The binder, a nanobody, covered a patch of the quinol monooxygenase YgiN from Rhizobium where helices lie beside strands and their adjoining loops. This surface mixed nonpolar side chains with several acidic ones.

Target sequence: MATNNNETAALAPTTYFIKFKVKPGKNADFEKAIGEVMDGVREKETGNVYCDLLRFPEDHQTYAIVERFKDVEASAIHAEGEHIETFKAAILKNDLLDGPPEVQDLAFIRSK

Starting nanobody: QVQLQESGGGLVQAGGSLRLSCTASGRTVGVLNMGWFRQAPGKDREFVAAIGLRSGRTDNAGSVKGRFTISRDNAKNTVYLQMNSLKPEDTAVYYCAAASGAWYTSAENAKYWGQGTQVTVSS

In silico complex, binder last:
């Protein structure tokens, strides 16, 4: 049986776009807490390609992280890291977010 | 494109046990966590338990800690929820869910869902 040209290679998601809705008055506390996550990523995660913190210009309570990992193993290491668990605890203890983060996983296609 | 199929639900008396199964098929390479949520009538879906498919790390909601145990059989692409010491308040539709990141305790971040299996605990 002939293989047709419509076969598509599986794209494993190693890129994430994550939105955080921060409660009023909590922006500085949130930025400190997420900064500690990003410090942990820089110091401990050799599989991270980039991790950028952004804020929506017309909605100052909505932040985003755009991050990419070299492979699925690097993604798993990040997801299970102690700095992530510390951040989750800080979110709850200090009541930082208006709802859970919204996560979209993406397939990496290309960079320059 | 991952399909999740649950089984094992049913009617059981309080104090009894059930074991739920969820088998994943399709392109599972990006799935990092699998687990269970439940939804009682008139309530939102709530997190029950999850297991890391690479690490085996488990996480349980406080309401089921010590009574429910999640486990996996990677050769079968299957996770199990052993539910012991069942209470009437455990009555719900139980949904298998799969996620690709750290935020797996939020239903809004589950990428794939099963169709659900009813668990009913009579007093």
């Amino acid at each position: 049986m002939a293989t047709n040209n419509n076969e598509t290679a599986a794209l494993a998601p190693t890129t994430y776009f994550i939105k955080f809705k921060v409660k009023p008055g909590k922006n500085a506390d949130f930025e400190k807490a997420i900064g500690e996550v990003m410090d942990g990523v820089r110091e401990k995660e050799t599989g991270n390609v980039y991790c950028d913190l952004l804020r929506f210009p017309e909605d100052h309570q909505t932040y985003a992280i755009v991050e990419r990992f070299k492979d699925v193993e690097a993604s798993a290491i990040h997801a299970e890291g102690e700095h992530i668990e510390t951040f989750k605890a800080a979110i709850l203890k200090n009541d930082l977010l208006d709802g859970p983060p919204e996560v979209q996983d993406l397939a990496f296609i290309r960079s320059k | 494109q991952v399909q999740l199929q649950e089984s094992g639900g049913g009617l059981v008396q309080a104090g009894g046990s059930l074991r739920l199964s969820c088998t994943a098929s399709g392109r599972t390479v990006g799935v990092l966590n699998m687990g269970w949520f439940r939804q009682a009538p008139g309530k939102d879906r709530e997190f029950v338990a999850a297991i890391g498919l690479r690490s085996g790390r488990t996480d349980n909601a406080g309401s089921v800690k010590g009574r429910f145990t999640i486990s996996r059989d990677n050769a079968k692409n299957t996770v199990y929820l052993q539910m012991n010491s069942l209470k009437p308040e455990d009555t719900a539709v139980y949904y298998c869910a799969a996620a690709s990141g750290a935020w797996y305790t939020s239903a809004e971040n589950a990428k794939y869902w099963g169709q659900g299996t009813q668990v009913t605990v009579s007093s």

Residues are numbered sequentially along each chain, not by an antibody scheme. All structures were computed, and the outcomes came from evaluating those modelled interfaces, not from measurement.

At the start, the binder's CDR1 rested on the target's S75 and A76, while CDR2 paired R54 and R57 with the target's E73 and E85. In CDR3, W103 sat among the target's F87, K88, I91, P101 and V103, and N109 hydrogen bonded to the target's backbone. Each round changed the best design so far, called the parent sequence.

Round 1 tried G101L in CDR3, which came out behind in the prediction. The glycine had only grazed the target's Y16 and A79, whereas leucine lay against Y16 and V103. The binder's R27 gained a salt bridge to the target's E7, and its K111 lost packing against the target's D105. The added nonpolar contact did not pay, perhaps because the loop depended on glycine's small size or backbone freedom.

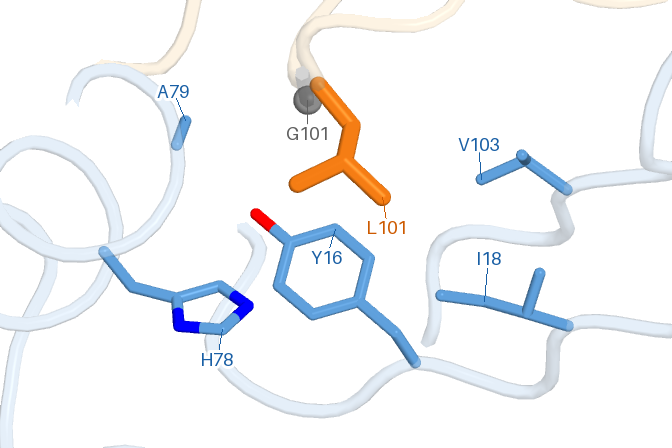
G101L near the target's Y16, A79 and V103, with the old side chain gray, the new one orange and target residues blue. The close-ups each come from a single predicted structure, whose polar contacts are dashed; some don't hold up in repeat predictions, and the text doesn't count them.

In round 2, W103F was predicted to be harmless but no improvement. Phenylalanine kept tryptophan's contacts with the target's F87, K88, P101 and V103 but did not reach I91, and the binder's A102 lost its backbone hydrogen bond to that lysine. A single ring apparently sufficed in this largely nonpolar pocket.

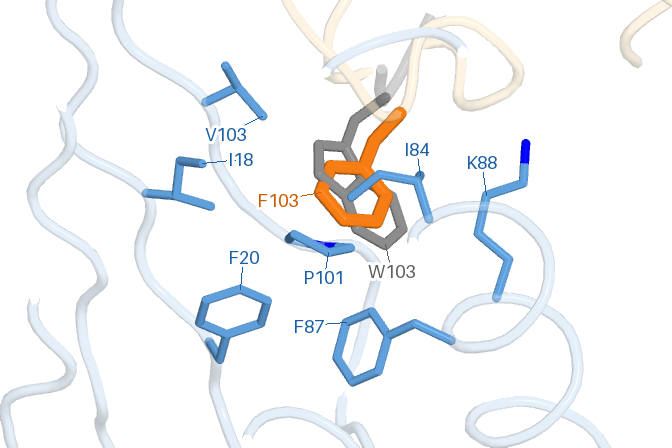
W103F among the target's F87, K88, P101 and V103.

Round 3 combined S100R and A102P in CDR3, and predicted affinity rose. Serine had hydrogen bonded to the target's Y16 and D105; arginine lay along P13 and formed a salt bridge with D105, which the binder's K111 gave up. Proline kept alanine's contacts with the target's A79 and K88, added I84, and may have stiffened the loop. Neither change could be credited alone, and both were carried forward.

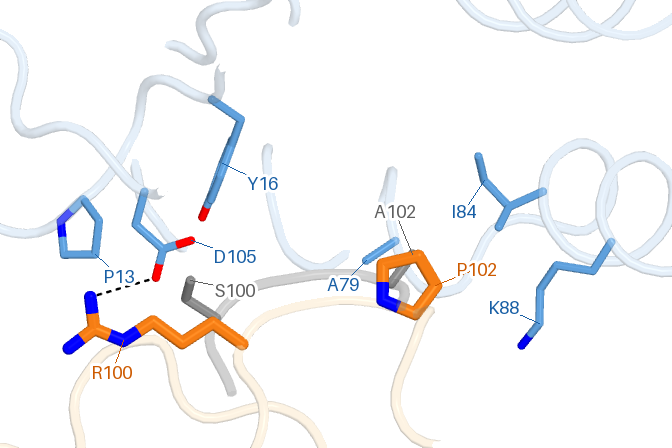
S100R and A102P with the target's P13, A79, I84, K88 and D105.

G52Y, in round 4, scored level with the parent sequence. This CDR2 glycine had made no lasting contact, while tyrosine leaned on the target's E80 and hydrogen bonded to the backbone of A79. The binder's R54 meanwhile slipped off the target's A76. There was evidently room for a ring, but the new contacts brought no net benefit, and glycine stayed.

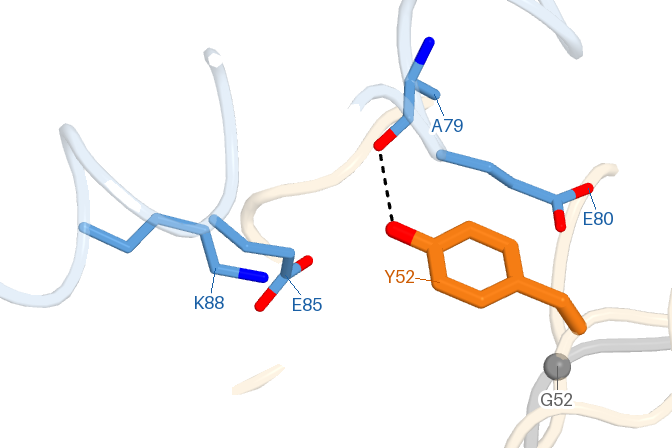
G52Y beside the target's A79 and E80.

The calculation strongly disfavored G101Y in round 5. Glycine had just brushed the target's A79, and with tyrosine the complex could not be placed reliably, so there were no new contacts to interpret. A bulky ring may have disturbed the way CDR3 lay on the target.

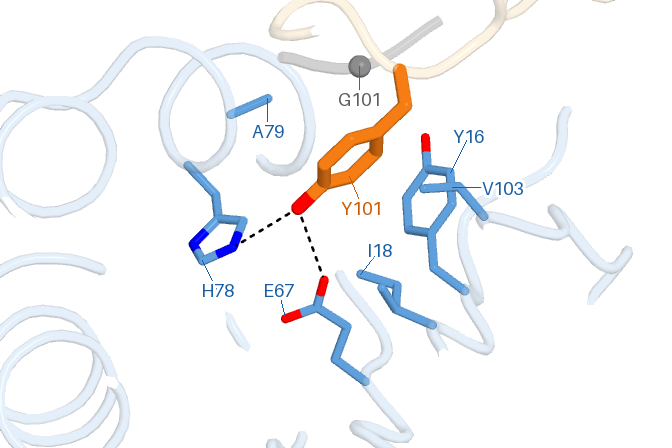
G101Y with the target's Y16, I18, H78 and V103.

Round 6 put G101R at the same position and scored far below the parent sequence. The binding geometry was again uncertain. With aliphatic, aromatic and charged replacements all behind glycine, the likely problem was size or backbone shape rather than any one chemistry.

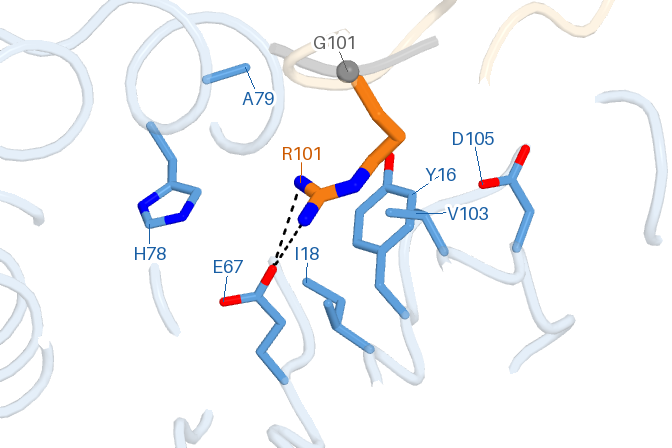
G101R with the target's Y16, E67, H78 and D105.

With N109D and A110Y together in round 7, predicted affinity fell sharply. The binder's asparagine had hydrogen bonded to the backbone of the target's P101 and V103, while its alanine had no regular partner. The variant gave no trustworthy model of the complex. Aspartate lacks the amide's hydrogen bond donor, a plausible cause, though the tyrosine could also have contributed.

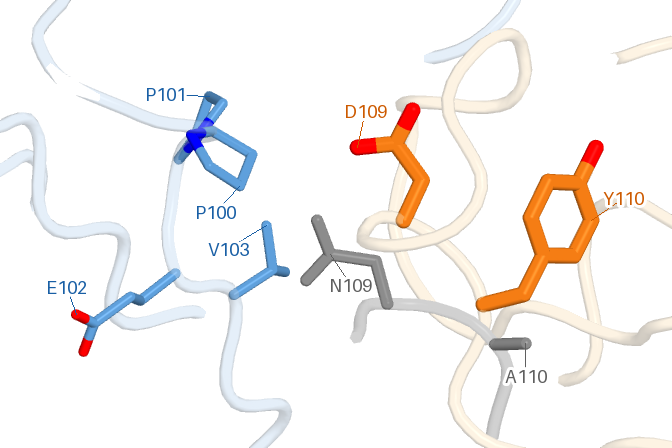
N109D and A110Y near the target's P100, P101, E102 and V103.

Round 8, R100H, made no real difference in the prediction. Histidine kept arginine's contact with the target's P13 but let go of D105, which paired with the binder's K111 again. That exchange may have covered the loss, suggesting that the salt bridge did not have to come from position 100. Arginine was retained.

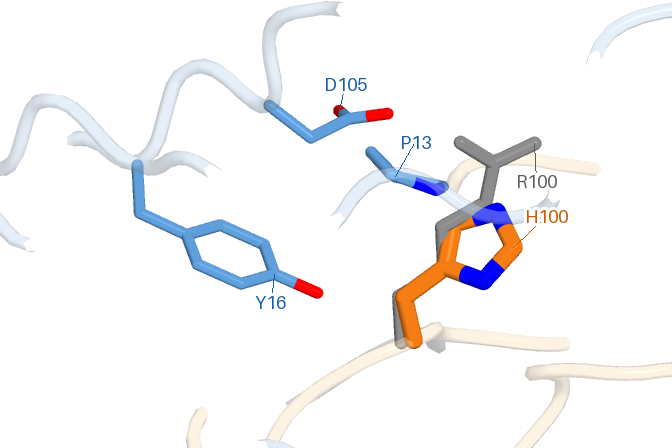
R100H near the target's P13, Y16 and D105.

N109G was predicted to be very harmful in round 9. It removed the side chain that had lain against the target's V103 and met the backbone there and at P101, and the model no longer settled on a dependable arrangement. Made alone, this change pointed to the asparagine as an anchor for CDR3.

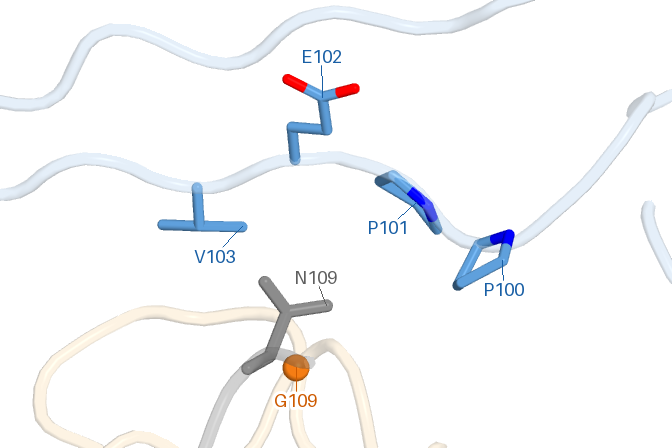
N109G opposite the target's P101, E102 and V103.

In round 10, N109Y came out far behind, also without a reliable placement. Tyrosine can form hydrogen bonds, but its hydroxyl sits much farther out than asparagine's amide. The exposed target backbone seemed to need a short side chain able both to donate and to accept them.

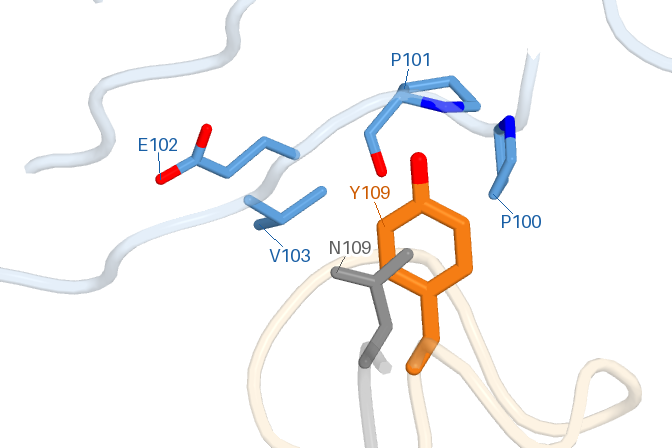
N109Y opposite the target's P100, P101 and V103.

Round 11 brought G30L to CDR1 and left predicted affinity about where it was. Glycine had skimmed the target's V72, and leucine found no consistent partner. The binder's V31 picked up the target's V72 and A76 as its V29 and L32 respectively lost them. The loop seemed merely to trade contacts, and the change was not kept.

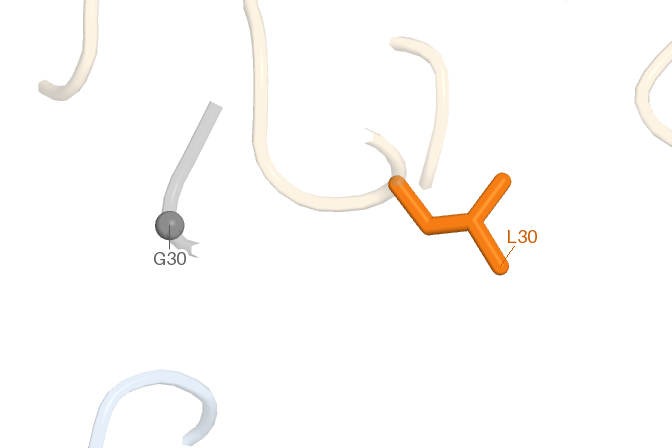
G30L, with the old binder laid onto the new pose and no target residue close enough to be drawn.

Y104V, in round 12, scored far below the parent sequence. This CDR3 tyrosine had only a faint contact with the target's K88, valine had no stable one, and the binder's V29 came away from the target's V72. Those small losses did not explain so large a drop. The tyrosine may have supported the loop's own shape.

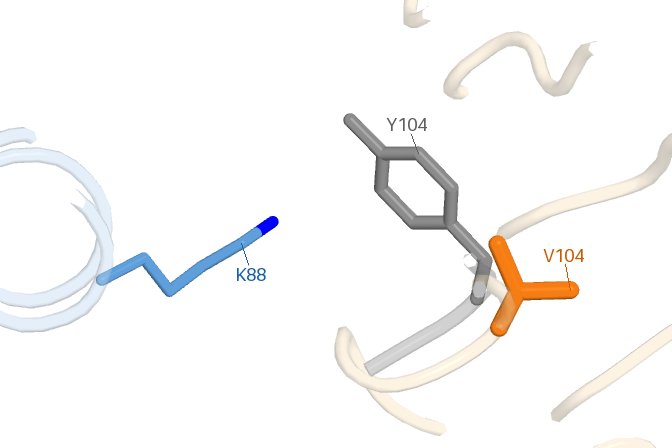
Y104V near the target's K88.

The calculation favored V29Y in round 13. Valine in CDR1 had touched only the target's V72, whereas tyrosine also spanned T8 and A12. The binder's L32 gained the target's P13 and S75, and its N33 bonded to E80, although the binder's R54 and P102 lost some contacts. The broad ring probably helped by covering small side chains beyond valine's reach. Y29 joined the parent sequence.

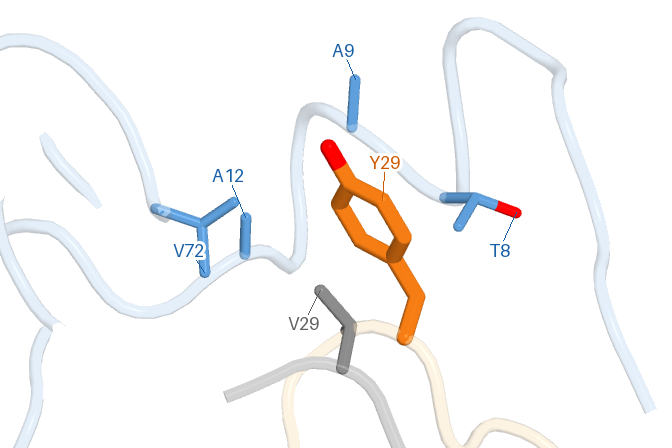
V29Y with the target's T8, A9, A12 and V72.

Round 14 paired G101Y with E108F and came out far behind in the prediction. Unlike glycine, the tyrosine lay against the target's Y16, I18, H78 and V103 and hydrogen bonded to E67 and H78. Phenylalanine weakened the contact that glutamate had made with the target's P100, and the binder's L32, N33 and R54 each lost an interaction. The blame could not be divided, but as with G101L, more contact at position 101 did not mean a better design.

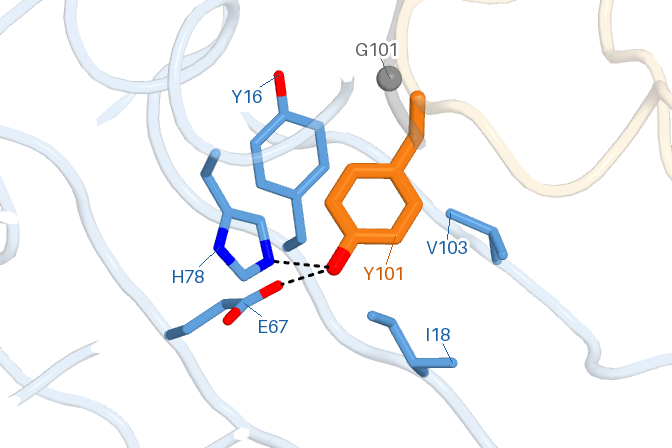
G101Y among the target's Y16, I18, E67, H78 and V103.

S55T in round 15 was neutral by the calculation. Threonine preserved this CDR2 serine's hydrogen bond to the target's E80 and added packing against A76 and E80, while the binder's R27 left the target's L11. Either small hydroxyl side chain appeared to serve, and serine remained.

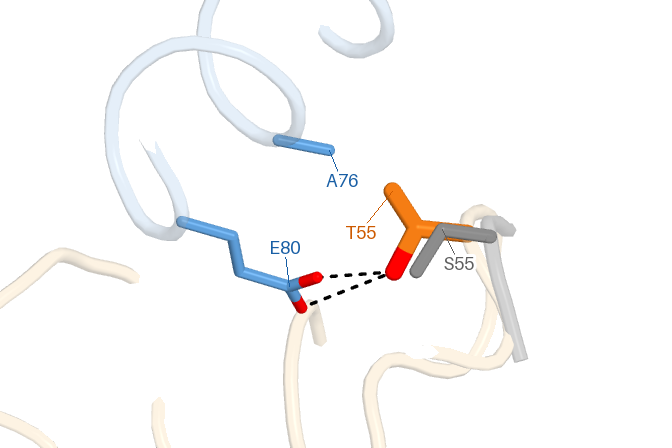
S55T beside the target's A76 and E80.

In round 16, W103Y came out ahead in the prediction. Tyrosine held on to the target's F87, K88, P101 and V103, and exchanged tryptophan's contact with I91 for I18 and I84. The binder's T105 also gained a hydrogen bond to the target's K88. Since phenylalanine had only matched tryptophan, the hydroxyl may have helped seat the ring, though that comparison used an earlier parent sequence. Y103 was carried forward.

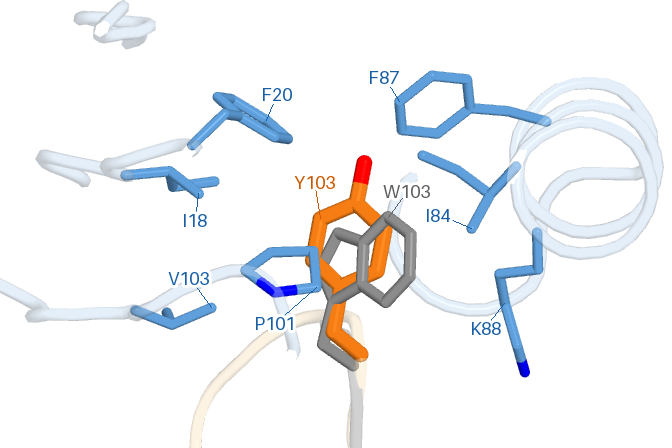
W103Y among the target's I18, I84, F87, K88, P101 and V103.

Predicted affinity fell steeply with R54K and Y104F in round 17. The binder's arginine had lain across the target's V72 and E73, forming a salt bridge with the latter, and its tyrosine now rested on the target's A79. No convincing complex emerged for the variant. Both changes looked conservative, but one removed the flat guanidinium group and the other a hydroxyl, and either or both might have mattered.

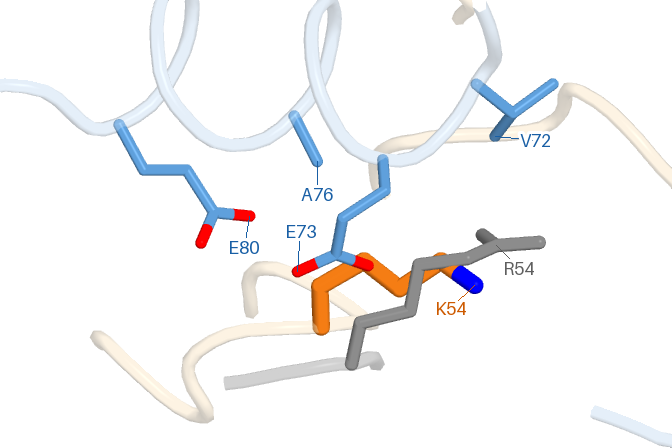
R54K near the target's V72, E73, A76 and E80.

Round 18, Y103S with T105S, was predicted to be very harmful. Serine at 103 gave up all the ring's packing and made only a backbone hydrogen bond to the target's K88, while serine at 105 lost threonine's bond to that lysine. The binder's N109 also lost its bond to the backbone of the target's V103. Emptying the pocket was the likelier cause, although the changes were not tested separately.

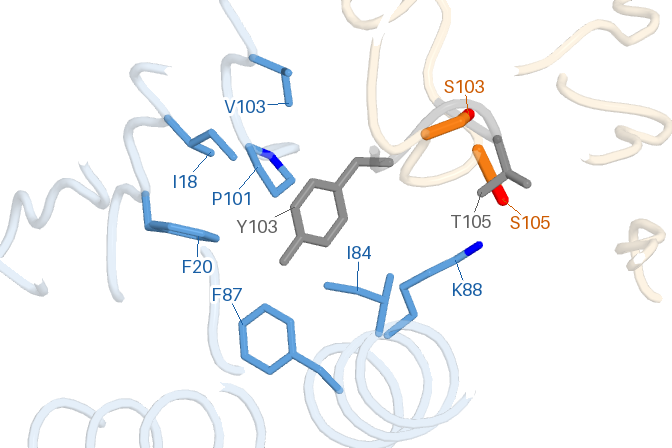
Y103S and T105S with the target's I18, F87, K88 and V103.

R100N scored below the parent sequence in round 19. Asparagine kept contact with the target's P13, Y16 and D105, but lacked arginine's salt bridge to D105 and its hydrogen bond to the backbone of L11. The binder's K111 resumed the salt bridge, while CDR1 lost contacts with the target's T8, L11 and P13. Because histidine had earlier been tolerated without the bridge, the loosened hold around L11 seemed a better explanation than charge alone.

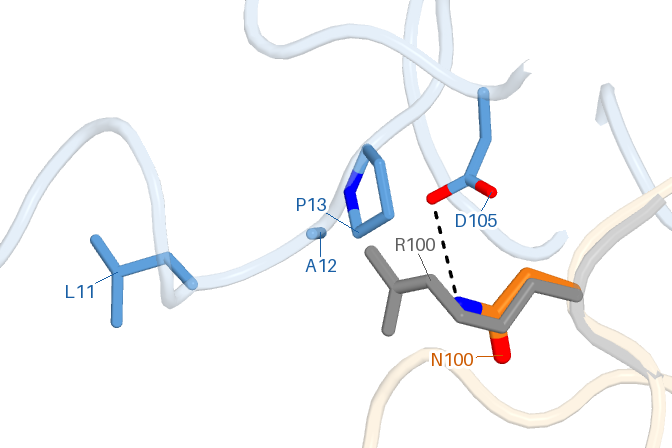
R100N near the target's L11, A12, P13 and D105.

The best design overall came from round 16 and carried V29Y, S100R, A102P and W103Y. It scored far above the starting nanobody, and its interface was modelled with confidence.

Final sequence: QVQLQESGGGLVQAGGSLRLSCTASGRTYGVLNMGWFRQAPGKDREFVAAIGLRSGRTDNAGSVKGRFTISRDNAKNTVYLQMNSLKPEDTAVYYCAAARGPYYTSAENAKYWGQGTQVTVSS

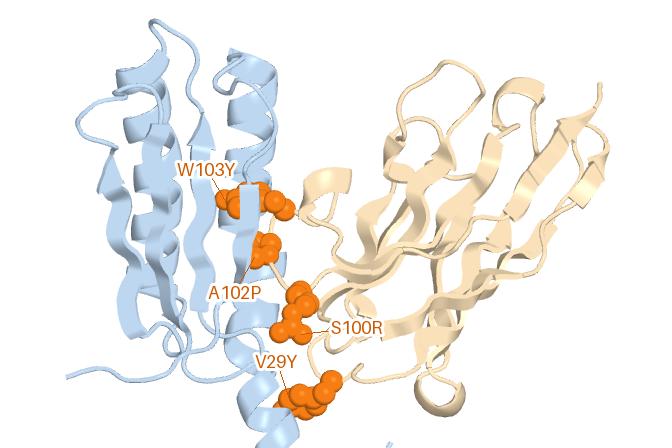
The whole final complex, with the target pale blue, the binder pale orange and the side chains that differ from the start as orange spheres.

The predictions favored a binder anchored through CDR3. Position 103 called for an aromatic ring, preferably tyrosine, in the pocket lined by the target's I18, I84, F87, K88, P101 and V103. Position 109 called for asparagine against the backbone of the target's P101 and V103. Arginine at 100 reached from the target's L11 to D105 and was favored together with proline at 102, though histidine matched it in an earlier parent sequence. In CDR1, tyrosine at 29 covered the target's T8, A12 and V72. The best model also met the target's acidic E73, E80 and E85 with the binder's R54, S55 and R57, and threonine served equally at 55.

The calculation disfavored putting a large side chain in place of the binder's G101, replacing N109, or shrinking Y104 to valine. The pairs R54K with Y104F and Y103S with T105S were also best avoided. Extra bulk at binder positions 30 and 52 was tolerated but brought no predicted gain.